# Reading substitutions in an antibody against a Halocatena HEPN protein

The starting design is an antibody Fv set against a largely helical face of its target, a HEPN domain-containing protein from Halocatena. All structures and binding effects here are a model's predictions, not measurements.

Target sequence: MDVCMPDSPSPPDPVIELELAYDALNEADVLRKQGGDRGAISRLYYACFHAAQAVLYDRGFDPQTHGTAIRWFGQEVVVPGDASEAAGSFFNEMYDLRTEADYKPPPTANVEALYVRTEVFIDDMAALLGADADTGEE

Starting design: VH: EVQLVESGGGLVQPGGSLRLSCAASGFTSTIYFDTWVRQAPGKGLEWVSVIYFNGRTYYADSVKGRFTISRHNSKNTLFLQMNSLRAEDTAVYYCARTDIRKGATVWGQGTTVTVSS VL: DIQMTQSPSSLSASVGDRVTITCRASQSIGTNLNWYQQKPGKAPKLLIFAATRLQTGAPSRFSGSGSGTDFTLTISSLQPEDFATYYCQQTSSGSPRTFGQGTKLEIK

Modelled complex:
């Protein structure tokens, strides 16, 4: 079995992971504007990855590999209808593009369009986390 | 117009307790975190504690176990409960709110806590 | 914890000067760095976020640069209202958001 059940009842914090997603998105924007398309694509993938992990952590899953994260996102978020098929396909697309960008001549991908699609992906994941956070004490 | 206003500062003896309040108004973001930062007289800024929009909290080691950050969304108010106060806790305490999506931070004007015999 | 070291600790300069303040992180923080200005008796005011992005309403003579461990705040032409203490703050997720010790900028 290549699937690992989440270890321990305390997966990493979903909100910290979401913050990491927006950090990566912002880094991608800086790299893109400086002509660093390979770096920008890599950061856009990590933005998607962190956003997907934030939702998985919130649901009690702690994937230990990129492959497990992608598969569990499909199984636990897309199949139930909480994220669209297009969102799942985009997450896979970004994984493939990151692999190509790290080792091959620059792709012909439209980095500006990928940035916008990544921003939408992260915002959609943030919306899934958007519960009332009232912890009031008075 | 966005605004944060701290209150609740005062003079307290070592070992005592004090509760700070921070009233937030004008904010529209639902994805944010709130922070307490302090500044001892003549010293630099020190991060104290944070609470995220989903209620998760984190503390500096120097206050862990003694201070509790909390928020009451129906009143849009941030609190810092400070127990077992020490002389080194003497400072101006600021609250701040950061929009996670934009990274932009708004500060209050501060409230003064003095821990002295 | 990530330590933030500012240099210099204090600086004397004249109106019109170009001023540079540096900040070094004890480990890589990407672009997760803010710069603040603080005048005596006032709350800090955000100038730069994400290492290079100018806060709305901050004067354009302020700029930020750097990534990783080394960061710079630059004031291109110093104005009388710029005499203040400047702080960097690392903002990496999952760690205390520590401040540098401050750089006091004084009129010469």
């Amino acid at each position: 079995m290549d699937v690992c059940m989440p270890d321990s009842p305390s997966p990493p914090d979903p909100v910290i992971e979401l913050e990491l997603a927006y950090d990566a998105l912002n880094e991608a924007d800086v790299l893109r504007k400086q002509g660093g398309d390979r770096g920008a694509i890599s950061r856009l993938y990590y933005a998607c990855f962190h956003a997907a992990q934030a939702v998985l952590y919130d649901r009690g899953f702690d994937p230990q590999t990129h492959g497990t994260a992608i598969r569990w996102f499909g199984q636990e978020v897309v199949v139930p209808g909480d994220a669209s098929e297009a969102a799942g396909s985009f997450f896979n697309e970004m994984y493939d593009l990151r692999t190509e960008a790290d080792y091959k001549p620059p792709p012909t991908a439209n980095v500006e369009a990928l940035y916008v699609r990544t921003e939408v992906f992260i915002d959609d994941m943030a919306a899934l986390l958007g519960a009332d956070a009232d912890t009031g004490e008075e | 117009e966005v605004q944060l206003v701290e209150s609740g500062g005062g003079l307290v003896q070592p070992g005592g307790s004090l509760r700070l309040s921070c009233a937030a108004s004008g904010f529209t973001s639902t994805i944010y975190f709130d922070t307490w930062v302090r500044q001892a007289p003549g010293k630099g800024l020190e991060w104290v504690s944070v609470i995220y929009f989903n209620g998760r909290t984190y503390y500096a080691d120097s206050v862990k176990g003694r201070f509790t950050i909390s928020r009451h969304n129906s009143k849009n108010t941030l609190f810092l409960q400070m127990n077992s106060l020490r002389a080194e806790d003497t400072a101006v305490y600021y609250c701040a709110r950061t929009d996670i999506r934009k990274g932009a931070t708004v500060w209050g004007q501060g409230t003064t806590v003095t821990v002295s015999s | 914890d990530i330590q933030m070291t500012q240099s210099p600790s204090s600086l004397s300069a004249s109106v019109g000067d170009r001023v540079t303040i540096t900040c070094r992180a004890s480990q890589s923080i990407g672009t997760n760095l803010n710069w603040y200005q603080q005048k005596p008796g006032k709350a800090p005011k955000l100038l730069i976020f994400a290492a290079t992005r100018l806060q709305t309403g901050a004067p354009s003579r302020f700029s930020g640069s750097g990534s990783g461990t080394d960061f710079t705040l630059t004031i291109s032409s110093l104005q009388p209202e710029d005499f203040a203490t400047y702080y960097c703050q690392q903002t990496s997720s999952g760690s205390p958001r520590t401040f540098g010790q401050g750089t006091k900028l004084e009129i010469k």

Numbering is sequential along each chain. Heavy-chain CDR-H2 covers target Val15, Ile16, Leu18 and Leu129, while CDR-H3 rests on Tyr22. Heavy-chain Arg56 and Arg101 and light-chain Arg53 and Arg97 pair with target Asp13, Asp123, Asp29 and Glu19, respectively. Each mutant is built on and compared with the current lead, initially this design.

## Lysine in place of heavy-chain Gly55, aspartate in place of light-chain Asn32

Problem: Gly55 grazes target Thr135, and Asn32 grazes target Asp23. How does the mutant fare?

Solution: It is predicted to be deleterious. The binder shifts, Lys55 only brushes target Glu137, and Asp32 sits near target Asp23, suggesting charge repulsion.

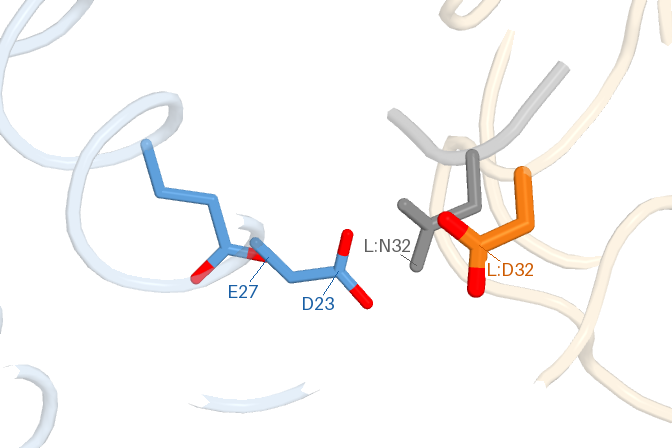
Aspartate in place of light-chain Asn32 near target Asp23 and Glu27, with the old side chain gray, the new orange and target residues blue. Each close-up shows one of several predicted models, with close polar atoms joined by dashes; some don't hold up in repeat predictions, and the text doesn't count them.

## Histidines in place of heavy-chain Tyr52 and Arg56, glutamine in place of light-chain Ser93

Problem: Tyr52 and Ser93 both touch target Ile16 and hydrogen-bond to Glu19; Arg56 pairs with target Asp13. What follows?

Solution: The prediction is deleterious. In a shifted pose, His52 bonds to target Asp13 and Gln93 contacts Pro12, Asp13 and Ile16. These probably cannot repay the lost salt bridge and Glu19 bonds.

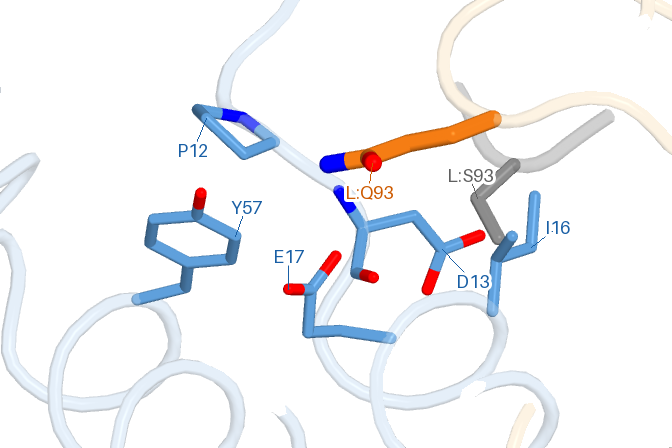
Glutamine in place of light-chain Ser93 near target Pro12, Asp13 and Ile16, with the old binder overlaid on the new pose.

## Phenylalanine in place of heavy-chain Tyr52, lysine in place of heavy-chain Ile100

Problem: Tyr52 contacts target Val15, Ile16 and Glu19; Ile100 contacts target Glu19 and Tyr22. Is this pair helpful?

Solution: It is predicted to be deleterious. No reliable placement emerges. Phenylalanine lacks the bonding hydroxyl, and lysine brings charge to a packing position; either could matter.

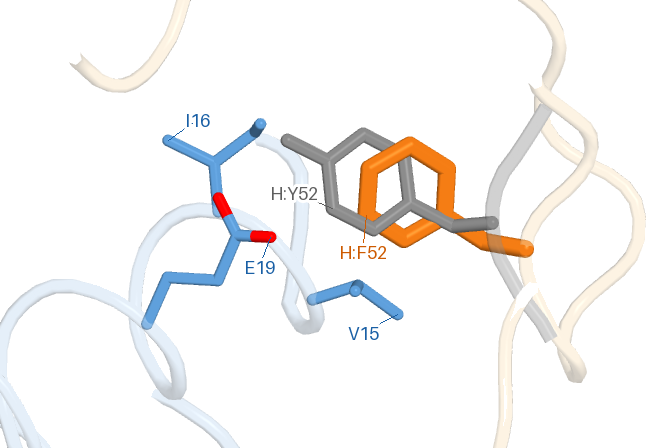
Phenylalanine in place of heavy-chain Tyr52, with target Val15, Ile16 and Glu19.

## Aspartate in place of heavy-chain Phe53, serine in place of heavy-chain Arg56, histidine in place of light-chain Ser93

Problem: Phe53 covers target Val15, Leu18 and Leu129, while Arg56 and Ser93 engage target Asp13 and Glu19. What happens?

Solution: A deleterious effect is predicted. The pose is uncertain, but a carboxylate plausibly suits that hydrophobic patch poorly, and serine cannot form a salt bridge.

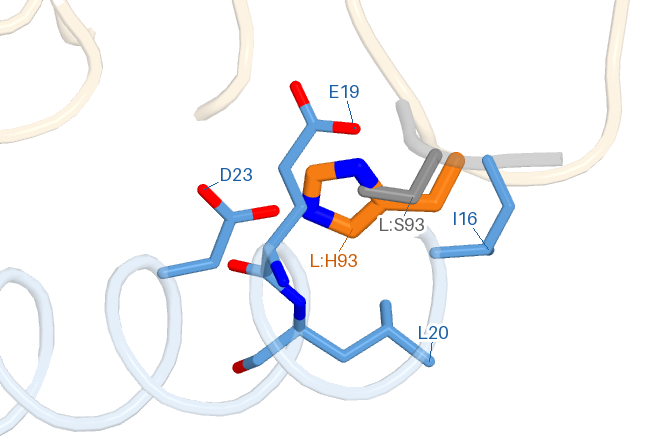
Histidine in place of light-chain Ser93, overlaid on the earlier pose near target Ile16, Glu19 and Leu20.

## Threonine in place of heavy-chain Ile51

Problem: Ile51 has no steady target contact. Does replacing it matter?

Solution: The substitution is predicted to be deleterious. Thr51 makes no steady contact either, yet the binder shifts and light-chain Ser93 loses its bond to target Glu19. Isoleucine may support CDR-H2 from within.

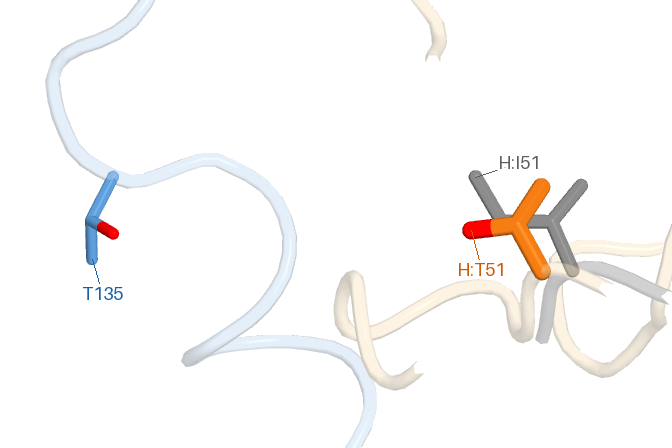
Threonine in place of heavy-chain Ile51, with target Thr135.

## Tryptophan in place of heavy-chain Tyr52, leucine in place of heavy-chain Ile100, alanine in place of light-chain Gly94

Problem: Tyr52 hydrogen-bonds to target Glu19, Ile100 lies against Glu19 and Tyr22, and Gly94 skims Ile16. What is the net effect?

Solution: The trio is predicted to be beneficial and enters the current lead. The binder shifts, with Trp52 on target Val15 and Glu19, Leu100 on Leu18 and Tyr22, and Ala94 on Ile16. Better nonpolar packing may outweigh the lost hydrogen bond, though no substitution can be credited alone.

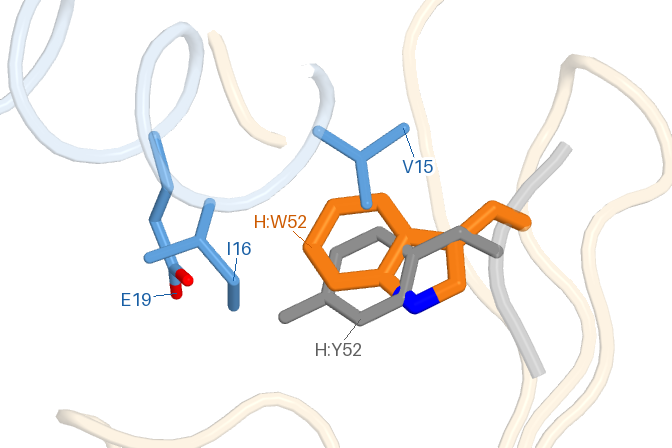
Tryptophan in place of heavy-chain Tyr52, with target Val15, Ile16 and Glu19.

## Methionine in place of heavy-chain Asn54

Problem: Asn54 now only brushes target Val15, Leu129 and their neighbours. How does methionine compare?

Solution: It is predicted to be beneficial and joins the current lead. Met54 settles against target Val15 and Leu129, where a flexible nonpolar chain probably fits better than a short amide.

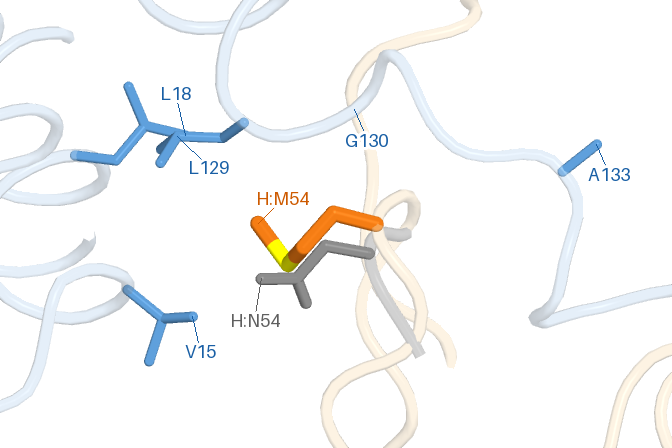
Methionine in place of heavy-chain Asn54, with target Val15, Leu18 and Leu129.

## Leucine in place of Ile31, lysine in place of Gly55, arginine in place of Leu100, all heavy-chain

Problem: Ile31 contacts target Tyr22, Asp123 and Ala126; Gly55 grazes Thr135; Leu100 contacts Leu18, Glu19 and Tyr22. What results?

Solution: This mutant is predicted to be strongly deleterious. With no dependable pose, the cause is unclear, though both packing partners of target Tyr22 changed here may contribute.

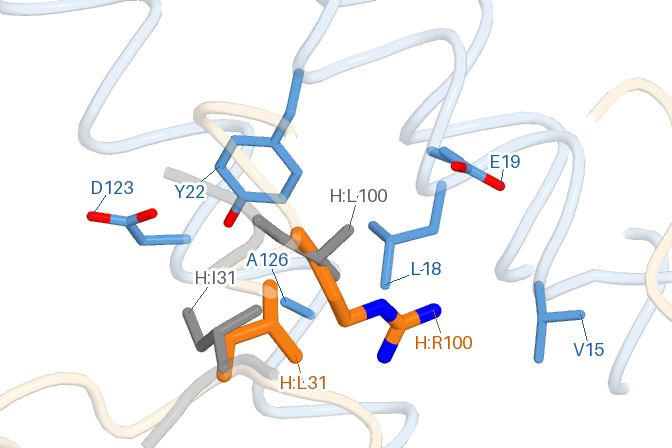
Arginine in place of heavy-chain Leu100 and leucine in place of heavy-chain Ile31, overlaid on the earlier pose near target Glu19, Tyr22 and Ala126.

## Leucine in place of heavy-chain Met54, tryptophan in place of heavy-chain Arg101, tyrosine in place of light-chain Ser93

Problem: Met54 covers target Val15 and Leu129, Arg101 pairs with target Glu119 and Asp123, and Ser93 skims Ile16. Does the mutant gain?

Solution: The predicted effect is strongly deleterious. The binder cannot be placed reliably. Tryptophan cannot keep either salt bridge, one plausible cost.

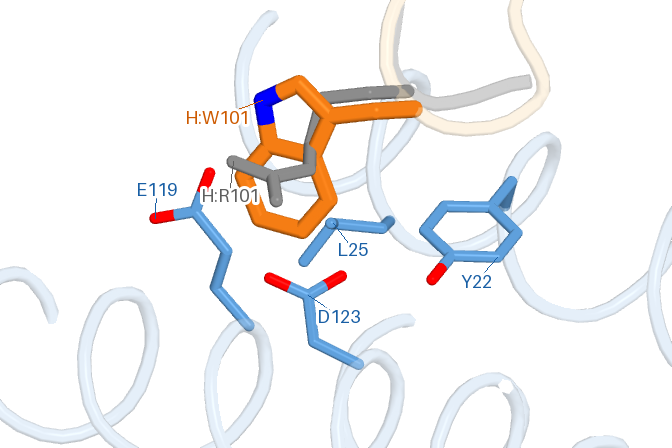
Tryptophan in place of heavy-chain Arg101, overlaid on the earlier pose near target Tyr22, Glu119 and Asp123.

## Arginine in place of heavy-chain Ala104, tyrosine in place of light-chain Gly30

Problem: Neither original residue steadily touches the target. What changes?

Solution: The pair is predicted to be beneficial, and the current lead takes both. Tyr30 reaches target Pro6, while Arg104 makes no steady contact. Packing ring against proline may help, but neither substitution is tested alone.

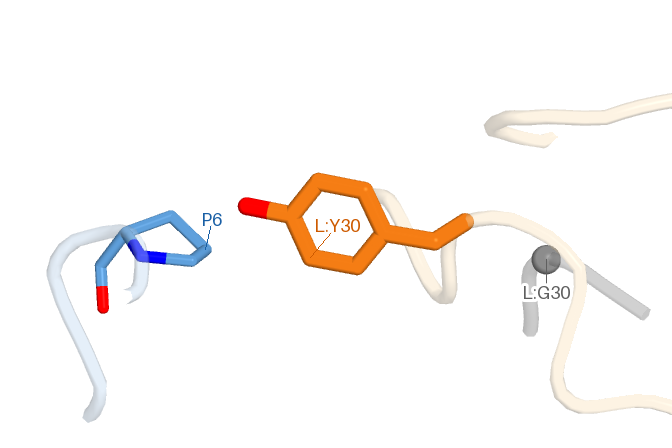
Tyrosine in place of light-chain Gly30, with target Pro6.

## Arginine in place of heavy-chain Leu100

Problem: Leu100 rests against target Glu19 and Tyr22. Does a positive charge suit this spot?

Solution: Arginine is predicted to be strongly deleterious. It forms salt bridges with target Glu19 and Asp23, but the binder shifts and light-chain Ala94 leaves target Ile16. The new pairs probably cannot offset disturbed packing and the cost of shedding water.

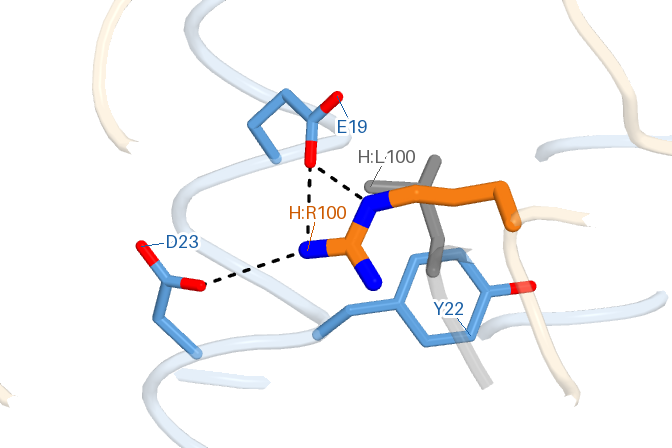
Arginine in place of heavy-chain Leu100, with target Glu19, Tyr22 and Asp23.

## Histidine in place of heavy-chain Arg56, serine in place of light-chain Thr91, tyrosine in place of light-chain Ser93

Problem: Arg56 now contacts target Pro14 and pairs with target Asp58; Thr91 and Ser93 graze target Ile16. What is expected?

Solution: A strongly deleterious result is predicted. His56 touches target Val15 without a salt bridge, a likely loss, while Ser91 and Tyr93 make only glancing contacts.

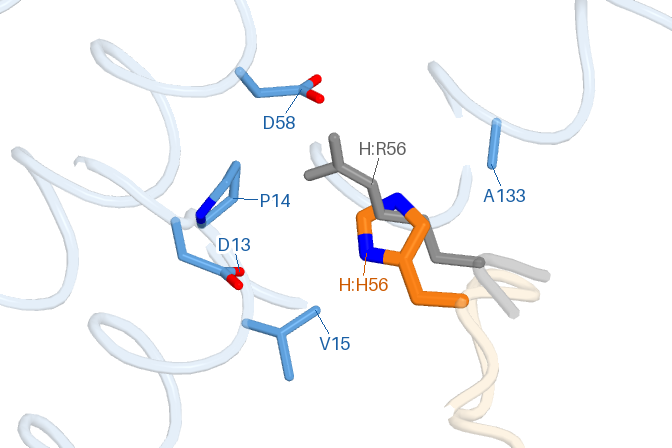
Histidine in place of heavy-chain Arg56, with target Pro14, Val15 and Asp58.

## Leucine in place of heavy-chain Ile31, glycine in place of light-chain Ser93

Problem: Ile31 leans on target Tyr22, and Ser93 skims target Ile16. How do these substitutions fare?

Solution: Together they are predicted to be strongly deleterious. Leu31 contacts target Ala126 instead of Tyr22, and Gly93 still skims Ile16. Glycine may loosen the loop, but the contacts hardly explain so large a drop.

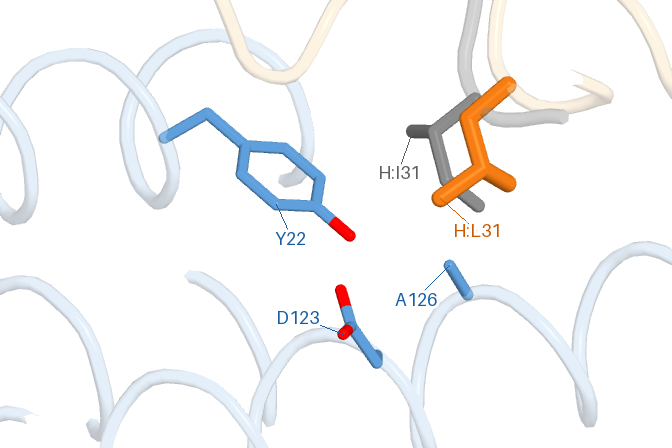
Leucine in place of heavy-chain Ile31, with target Tyr22, Asp123 and Ala126.

## Valine in place of Phe53, aspartate in place of Tyr58, leucine in place of Arg101, all heavy-chain

Problem: Phe53 covers target Leu18 and Ala126, Tyr58 hydrogen-bonds to Asp13, and Arg101 pairs with Glu119 and Asp123. What follows?

Solution: The combination is predicted to be strongly deleterious. The binder docks differently, with Val53 on target Tyr22, Leu101 on Val15 and Glu19, and heavy-chain Asp58 out of steady contact. Too many anchors probably disappear together.

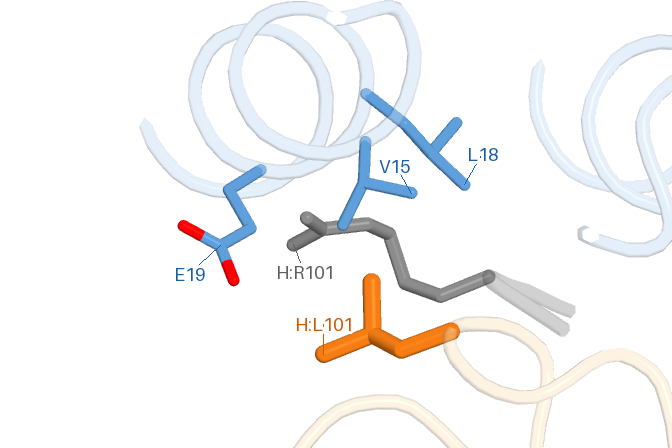
Leucine in place of heavy-chain Arg101 near target Val15, Leu18 and Glu19, with the old binder overlaid on the new pose.

## Tyrosine in place of heavy-chain Trp52, aspartate in place of light-chain Ser92

Problem: Trp52 lies against target Val15 and Glu19, and Ser92 grazes target Ile16. Which way does this go?

Solution: The prediction is strongly deleterious. Tyr52 regains its bond to target Glu19, while Asp92 merely brushes Pro9 and Ile16. The smaller ring or the extra negative charge near an acidic target could be responsible.

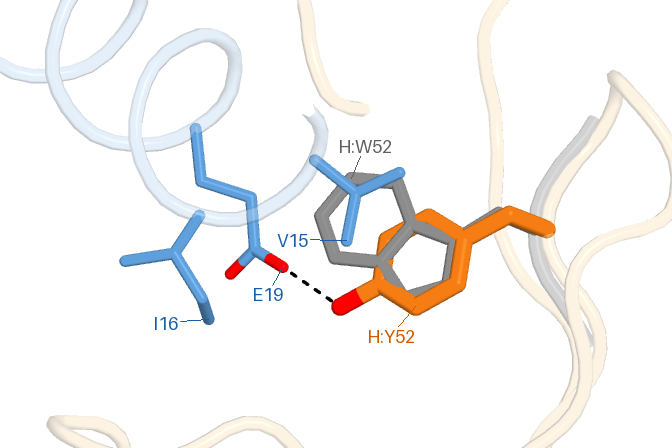
Tyrosine in place of heavy-chain Trp52, with target Val15, Ile16 and Glu19.

## What this target wants from a binder

The best design carries heavy-chain Trp52, Met54, Leu100 and Arg104 with light-chain Tyr30 and Ala94. It is predicted to bind far better than the start, through a confidently modelled interface.

Final design: VH: EVQLVESGGGLVQPGGSLRLSCAASGFTSTIYFDTWVRQAPGKGLEWVSVIWFMGRTYYADSVKGRFTISRHNSKNTLFLQMNSLRAEDTAVYYCARTDLRKGRTVWGQGTTVTVSS VL: DIQMTQSPSSLSASVGDRVTITCRASQSIYTNLNWYQQKPGKAPKLLIFAATRLQTGAPSRFSGSGSGTDFTLTISSLQPEDFATYYCQQTSSASPRTFGQGTKLEIK

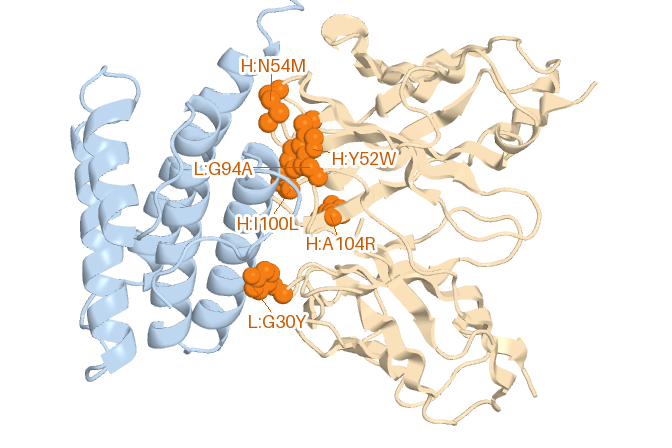
The final complex, with the target pale blue, the binder pale orange and side chains that differ from the start as orange spheres.

The predictions favor a hydrophobic centre. Aromatic heavy-chain Trp52 and Phe53 and flexible Met54 cover target Val15, Leu18, Ala126 and Leu129, while aliphatic heavy-chain Ile31 and Leu100 meet target Tyr22. Light-chain Ala94 and Tyr30 extend the packing to target Ile16 and Pro6.

Around this centre, they favor arginines facing acids: heavy-chain Arg56 with target Asp58, heavy-chain Arg101 with target Glu119 and Asp123, and light-chain Arg97 with target Glu19. Heavy-chain Tyr58 adds a hydrogen bond to target Asp13.

They disfavor arginine at heavy-chain position 100 and threonine at heavy-chain position 51, each tested alone. Adding aspartate, removing heavy-chain Arg56 or Arg101, and replacing light-chain Ser93 also look unfavorable, though that evidence comes only from combined substitutions.